The target is a bacterial anaerobic benzoate catabolism transcriptional regulator.

Target sequence: MSIESKSILDIFARNVKKRRNELGISQEKLAELSGLHRTYIGMIERSEKNITLLNIQKISKALNVEISTLLKEE

Starting nanobody, numbered sequentially along the chain: QLQLVESGGGLVQAGGSMRLSCAASGSVSTYFMGWHRQAPGKQRELVAAIVGGKTAYDDSVKGRFTISRDNTKNTVYLQMNSLKVEDTAVYYCARTEPTGSKVKKYWGQGTQVTVSS

Co-folded model of the target and the binder:
């Protein structure tokens, strides 16, 4: 892992997309399950937003996975 | 081991209503619970999901189907209204386990829903 070449936002984006696809849900469905707007989910998955800790929590609950799993590079 | 048993399926006329039940041998309260359906010759598709008090629906069923659960009875429901012939399928209940990076699902045996015109 290169800390400078892979931002925490890129790690989060990749993990959210991976988990969402494993659950078989669209970005729209993830938005519904997290209470966030679809456009915001899209921006998160493109690493275009500095997501807040509270919004990370909403997404982790919607994906039924620990926050730590979404922030870990695998 | 977790068991999921679906019931409530059958034959119904288009425009009618039907309620499916999924009785679990364990908790449903904190899990990602889903109803899926599989029509002949098609892939199984997610119809409705419930997690953390939030729900989501496939676009084809929005406004007509409602997922809910009773945590004291370990049971998940799918209320289906304004049924259409294209809703004909085997309906499966699933519980998704929150394990590491890999998703694991437990499935019920399925219940047939047939909507006649």
């Amino acid at each position: 892992m290169s800390i400078e070449s892979k931002s925490i936002l890129d790690i989060f984006a990749r993990n959210v997309k991976k988990r969402r696809n494993e659950l078989g849900i669209s970005q729209e469905k993830l938005a519904e399950l997290s209470g966030l707007h679809r456009t915001y989910i899209g921006m998160i998955e493109r690493s275009e937003k500095n997501i807040t800790l509270l919004n990370i929590q909403k997404i982790s609950k919607a994906l039924n996975v620990e926050i730590s799993t979404l922030l870990k590079e695998e | 081991q977790l068991q999921l048993v679906e019931s409530g399926g059958g034959l119904v006329q288009a425009g009618g209503s039907m309620r499916l039940s999924c009785a679990a041998s364990g908790s449903v309260s904190t899990y990602f619970m889903g109803w899926h359906r599989q029509a002949p010759g098609k892939q199984r598709e997610l119809v409705a999901a419930i997690v953390g008090g939030k729900t989501a629906y496939d676009d084809s069923v929005k406004g007509r189907f409602t997922i809910s659960r009773d945590n004291t009875k370990n049971t998940v429901y799918l209320q289906m209204n304004s049924l259409k012939v294209e809703d004909t399928a085997v309906y499966y209940c699933a519980r998704t386990e929150p394990t590491g990076s890999k998703v694991k699902k437990y499935w019920g045996q399925g219940t047939q829903v047939t909507v006649s015109s």

Nothing here comes from an assay: all structures and effects on binding are a model's predictions.

Does Thr96Phe, in the binder's CDR3, compromise binding relative to the starting design?

Prediction: No, it roughly matches it. Threonine and phenylalanine both rest against target Leu23, so the large ring finds no new partner. Elsewhere, binder Phe32 trades target Asn64 for Ile25, and binder Lys105 gains a hydrogen bond to the backbone of target Glu22. These shifts bring no clear advantage, and the starting design remains the parent, the design on which the next edit is made.

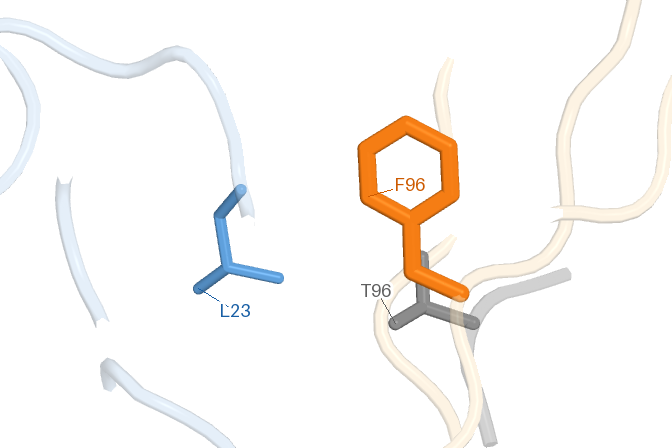
Thr96Phe beside target Leu23, with the old side chain in gray, the new one in orange and the target in blue. The close-ups each come from a single predicted structure, whose polar contacts are dashed; a bond that most other predictions lack is treated as absent in the text.

Does the Val103Trp variant, edited in CDR3, still hold onto the target as well as before?

Prediction: No, it holds on less well. Valine nestles against Arg19, Glu22 and Leu23 on a target helix, whereas the tryptophan variant cannot be placed with confidence. A site that suits a small branched side chain probably has trouble accommodating a double ring. Valine stays.

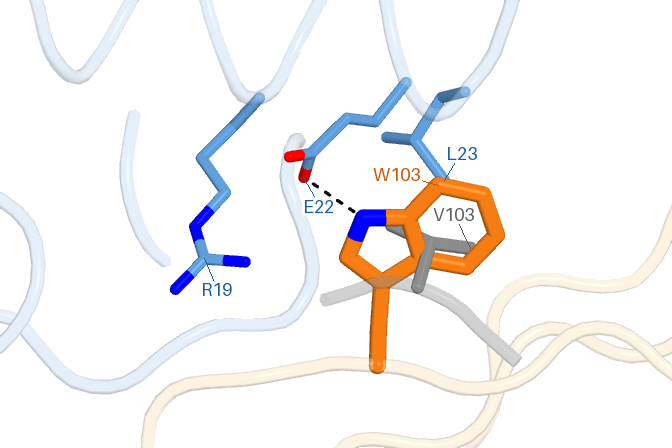
Val103Trp with target Arg19, Glu22 and Leu23.

How is the thermodynamic favourability of binding affected by Ala49Phe in CDR2?

Prediction: It goes down sharply. Alanine only grazes target Leu33, and with phenylalanine the model finds no reliable binding arrangement. A light contact need not mean there is room to fill, and the ring may crowd either the target or the binder's own neighbouring residues. The edit is dropped.

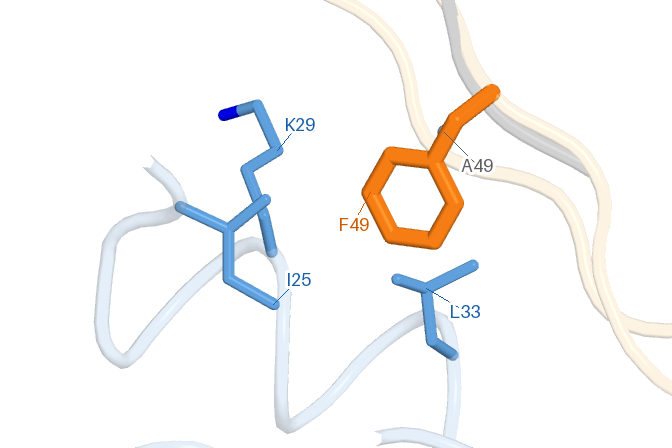
Ala49Phe laid onto the parent's pose, with target Ile25, Lys29 and Leu33.

Does Val51Thr, in CDR2, compromise binding relative to the parent?

Prediction: Yes, it compromises it. Valine lies against target Leu33 and Ala62. Threonine, which has nearly the same shape, keeps both contacts and adds a hydrogen bond to the backbone of target Lys61. That bond apparently does not repay the cost of taking a hydroxyl out of water and setting it among nonpolar groups. The parent keeps valine.

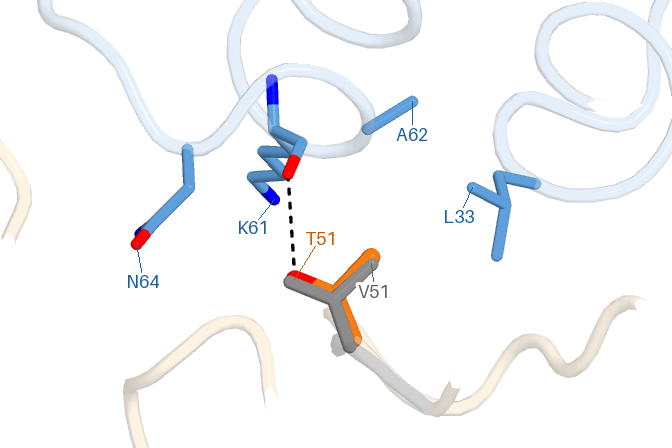
Val51Thr with target Leu33, Lys61, Ala62 and Asn64.

With Phe32Leu in CDR1, does the binder still hold onto the target as well as before?

Prediction: No, it holds on far less well. Phenylalanine spans target Leu23, Leu33 and Asn64, while the leucine variant has no dependable modelled position. Leucine is hydrophobic too, which suggests that the ring's reach and flat shape matter here. The parent is unchanged.

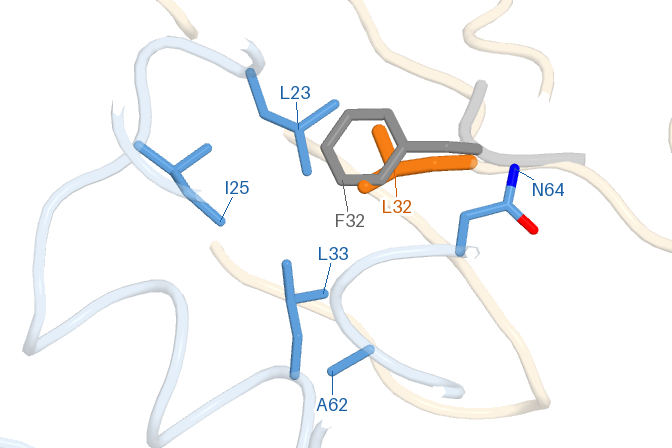
Phe32Leu with target Leu23, Ile25, Leu33, Ala62 and Asn64.

What does Thr96Asn, in CDR3, do to the thermodynamic favourability of binding?

Prediction: It goes up. Asparagine leans on target Leu23 just as threonine does, and the differences appear elsewhere. Binder Phe32 picks up target Ile25, the backbone of binder Tyr57 gains a hydrogen bond to target Glu32, and binder Phe32 and Pro98 both leave target Asn64.

Asparagine may let the binder settle a little differently. The Phe32 shift is unlikely to be the whole explanation, because it also accompanies Thr96Phe. This variant becomes the parent.

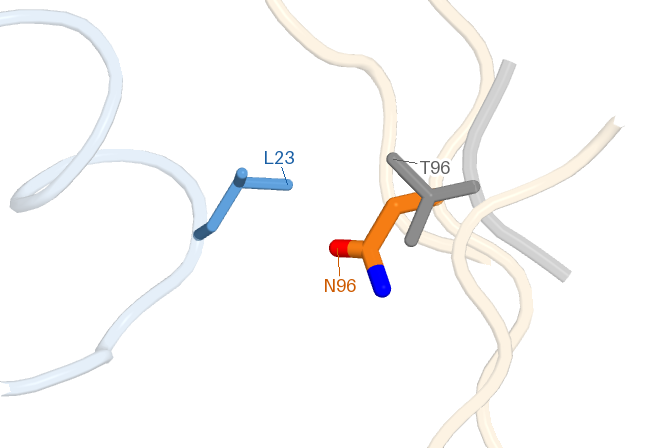
Thr96Asn beside target Leu23.

Does Phe32Leu in CDR1 compromise binding now that the parent carries Asn96?

Prediction: Yes, binding weakens. Phenylalanine touches target Leu23, Ile25 and Leu33, but leucine reaches only Leu23. Binder Lys105 gains a hydrogen bond to the backbone of target Leu23, seemingly too little to offset the lost hydrophobic coverage. Both backgrounds thus favour phenylalanine, and it stays.

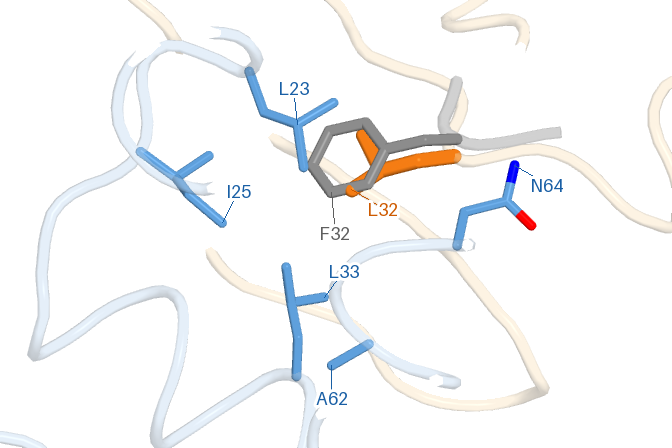
Phe32Leu with target Leu23, Ile25, Leu33, Ala62 and Asn64 drawn around it.

Does the Ala56Asn variant, edited in CDR2, hold onto the target as well as the parent does?

Prediction: No, its hold is much weaker. Alanine's methyl group tucks against Lys29, Glu32 and Leu33 on a target helix, and asparagine leaves the model unsure how the proteins meet. A larger, polar side chain probably does not fit such a close approach. Alanine is retained.

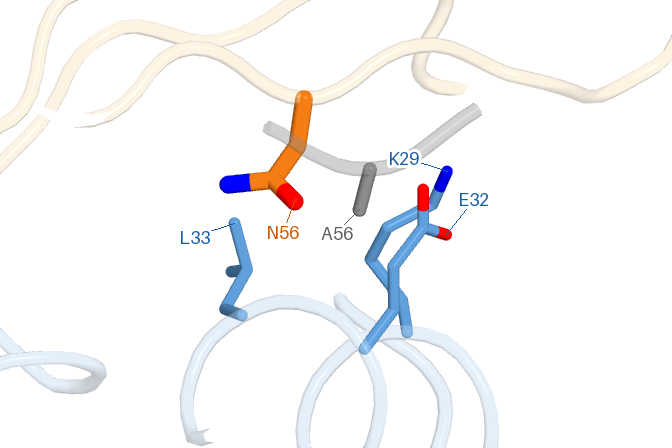
Ala56Asn with target Lys29, Glu32 and Leu33.

How does the favourability of binding respond to Asn96Tyr in CDR3?

Prediction: It goes down. Tyrosine contacts target Leu23, as do asparagine, threonine and phenylalanine at this position, so that contact does not explain the ranking. Neither aromatic ring gains another partner for its bulk. Asn96 stays.

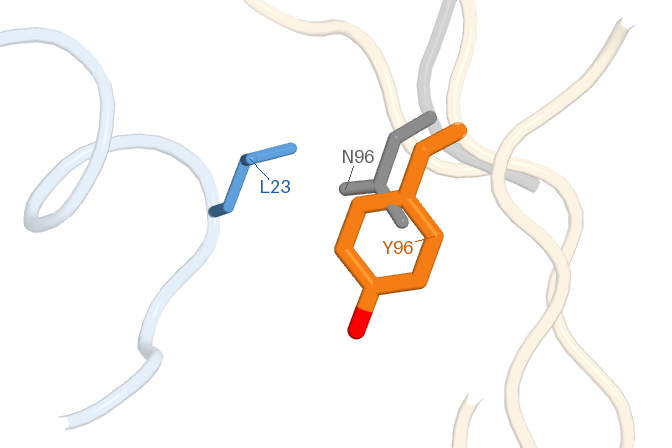
Asn96Tyr beside target Leu23.

Does Asp58Glu, in CDR2, compromise binding relative to the parent?

Prediction: No, the two are about level. Both acidic side chains only brush target Lys29, despite glutamate's extra carbon. The neighbouring binder residue Asp59 gains a salt bridge to that lysine without evident benefit, perhaps because water competes well for charges at a protein surface. The edit is not carried forward.

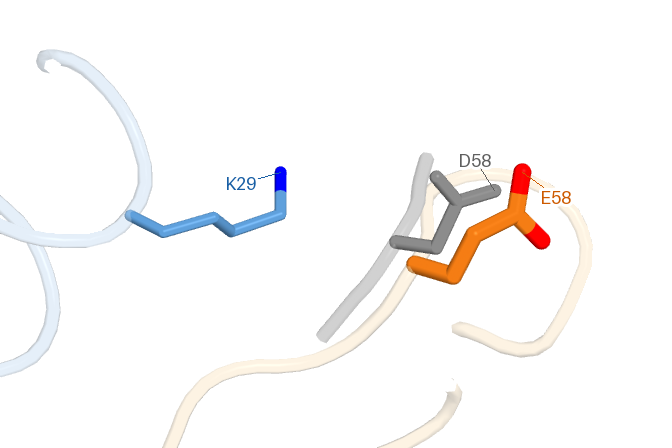
Asp58Glu beside target Lys29.

Does the Glu97Asp variant, edited in CDR3, still hold onto the target as well as before?

Prediction: Yes, and even better. Neither residue makes a lasting contact with the target, so the contacts offer no explanation. Aspartate carries the same charge on a shorter side chain and might favour a useful loop shape, though that is conjecture. The new parent carries Asn96 and Asp97.

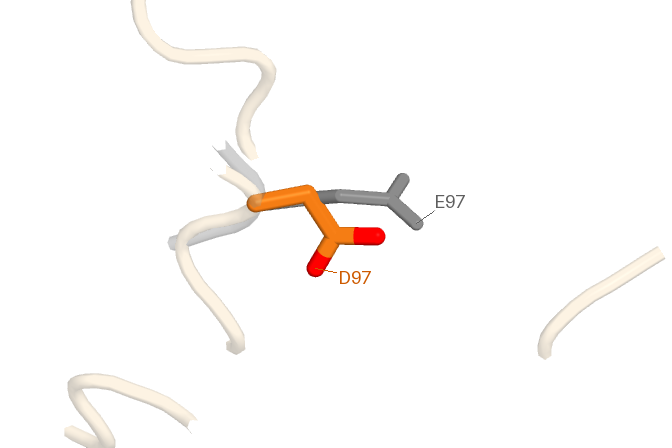
Glu97Asp, with no target residue near enough to be drawn.

How is the thermodynamic favourability of binding affected by Thr99Arg in CDR3?

Prediction: It goes up. Arginine, like the threonine it replaces, has no consistent partner on the target. However, the backbone of binder Lys102 gains a hydrogen bond to target Arg19, which suggests an indirect effect on how the loop lies. Arg99 joins Asn96 and Asp97 in the parent.

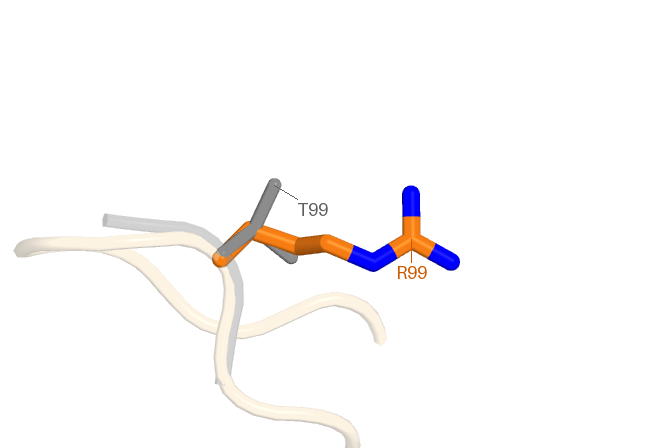
Thr99Arg, with no target residue close enough to appear.

Is binding compromised by Val103Met in CDR3?

Prediction: Yes, it is weaker than the parent's. Valine meets target Arg19, Glu22 and Leu23, while methionine keeps the last two and loses Arg19. Taken with the tryptophan variant, this suggests that a compact side chain fits the helix surface better than a longer or bulkier one. Valine remains.

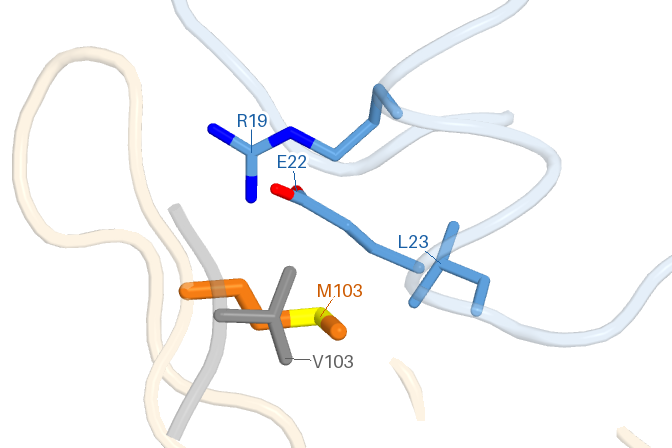
Val103Met with target Arg19, Glu22 and Leu23.

With Phe32Tyr in CDR1, does the binder hold on as well as before?

Prediction: No, it holds on far less well. The parent's ring sits against target Leu23, Ile25 and Leu33, and adding a single hydroxyl leaves no convincing bound arrangement. That group may lack either room or a hydrogen-bonding partner in this nonpolar patch. The edit is set aside.

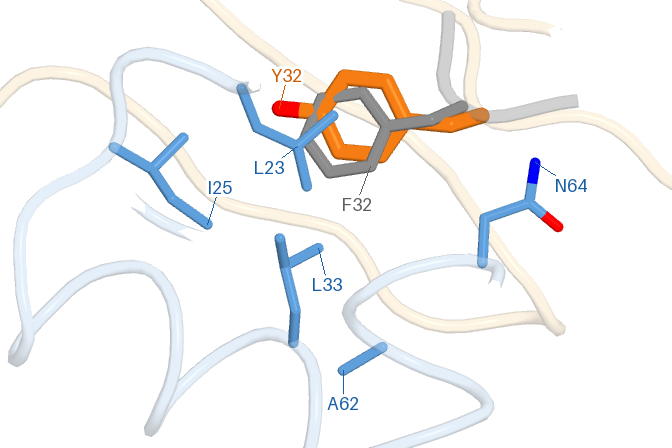
Phe32Tyr with target Leu23, Ile25, Leu33, Ala62 and Asn64.

What happens to the favourability of binding with Phe32Asn, at the same CDR1 position?

Prediction: It falls steeply. Where phenylalanine covers target Leu23, Ile25 and Leu33, asparagine yields a complex too uncertain to interpret. Being both smaller and polar, it probably supplies neither the reach nor the oily surface those residues call for. Phe32 is kept.

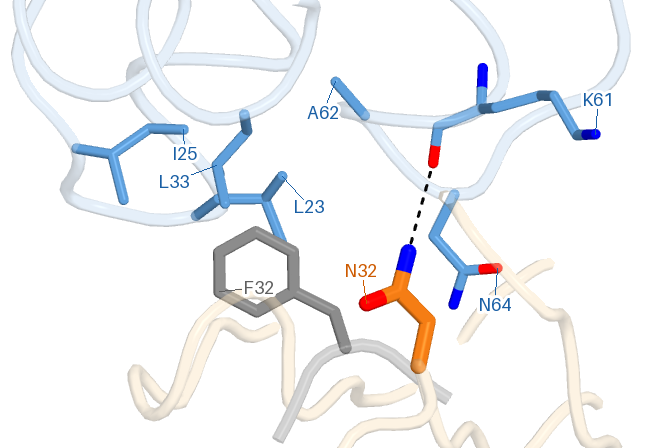
Phe32Asn with target Leu23, Ile25, Leu33, Lys61, Ala62 and Asn64.

Does Ser101Trp, in CDR3, compromise binding relative to the parent?

Prediction: No, it comes out about the same. Serine only skims target Lys18, Arg19, Glu22, Thr69 and Glu74. Tryptophan presses against target Lys18 and Glu22, and its backbone hydrogen-bonds to Arg19. Target Glu22 also gains a contact with binder Lys102 and a hydrogen bond with the backbone of binder Val103. The cost of restraining flexible, charged side chains and displacing their water may cancel these gains. The parent keeps serine.

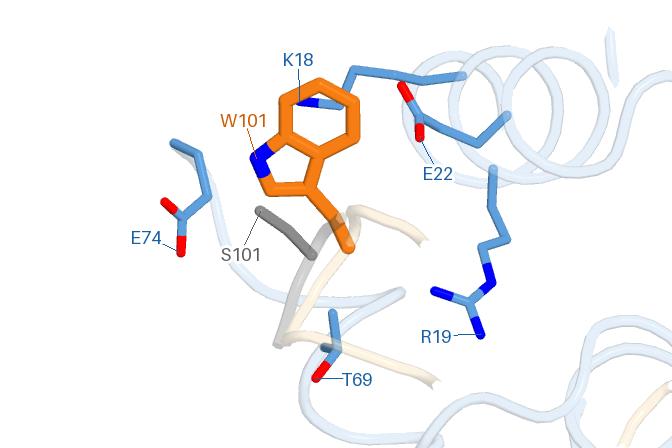
Ser101Trp with target Lys18, Arg19, Glu22, Thr69 and Glu74.

Does the Tyr57Phe variant, edited in CDR2, still hold onto the target as well as before?

Prediction: Yes, about as well. Either residue hydrogen-bonds to target Glu32 through its own backbone, which is likely why the side-chain hydroxyl is dispensable. With no clear gain, tyrosine stays.

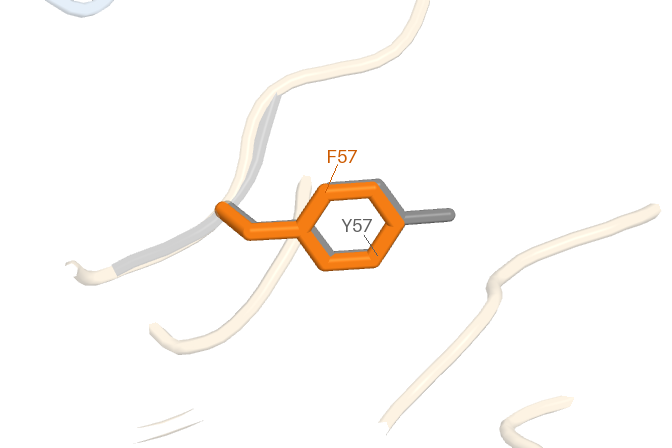
Tyr57Phe, with no target residue near enough to be shown.

The best design overall carries Thr96Asn, Glu97Asp and Thr99Arg, all in CDR3. It is predicted to bind far better than the starting design, and its interface is modelled with confidence.

Final sequence: QLQLVESGGGLVQAGGSMRLSCAASGSVSTYFMGWHRQAPGKQRELVAAIVGGKTAYDDSVKGRFTISRDNTKNTVYLQMNSLKVEDTAVYYCARNDPRGSKVKKYWGQGTQVTVSS

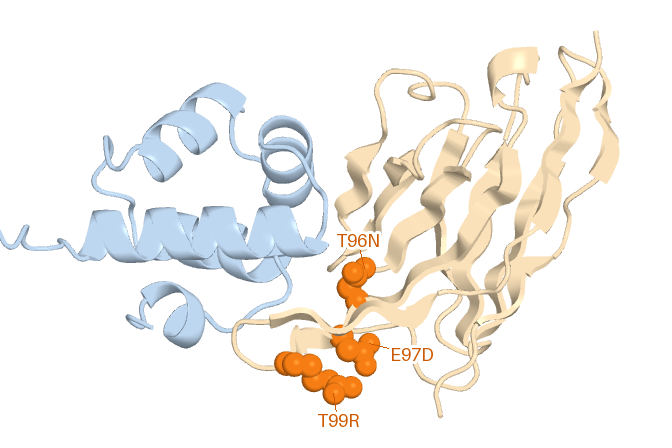
The whole final complex, with the target in pale blue, the binder in pale orange and the side chains that differ from the start as orange spheres.

So what does this target want from a binder? The predictions favour closely fitted nonpolar side chains over its hydrophobic patch. Binder Phe32 covers target Leu23, Ile25 and Leu33, and binder Val51 meets target Leu33 and Ala62. Against the helices they favour compact residues: binder Ala56 at target Lys29, Glu32 and Leu33, and binder Val103 at target Arg19, Glu22 and Leu23.

Polar contacts complete the final model. Binder Asp58 and Lys62 form salt bridges with target Lys29 and Glu32, respectively. The binder's backbone hydrogen-bonds to target Glu32 through Tyr57, and to target Arg19 through Gly100 and Lys102. In CDR3, the predictions prefer Asn96 against target Leu23, along with Asp97 and Arg99, which probably act indirectly.

They argue against extra bulk at binder positions 49, 56 and 103, polar groups at 32, 51 and 56, and trading the ring at 32 for leucine. They also give no reason to add contacts for their own sake, since a new hydrogen bond or salt bridge can leave predicted binding no better than before.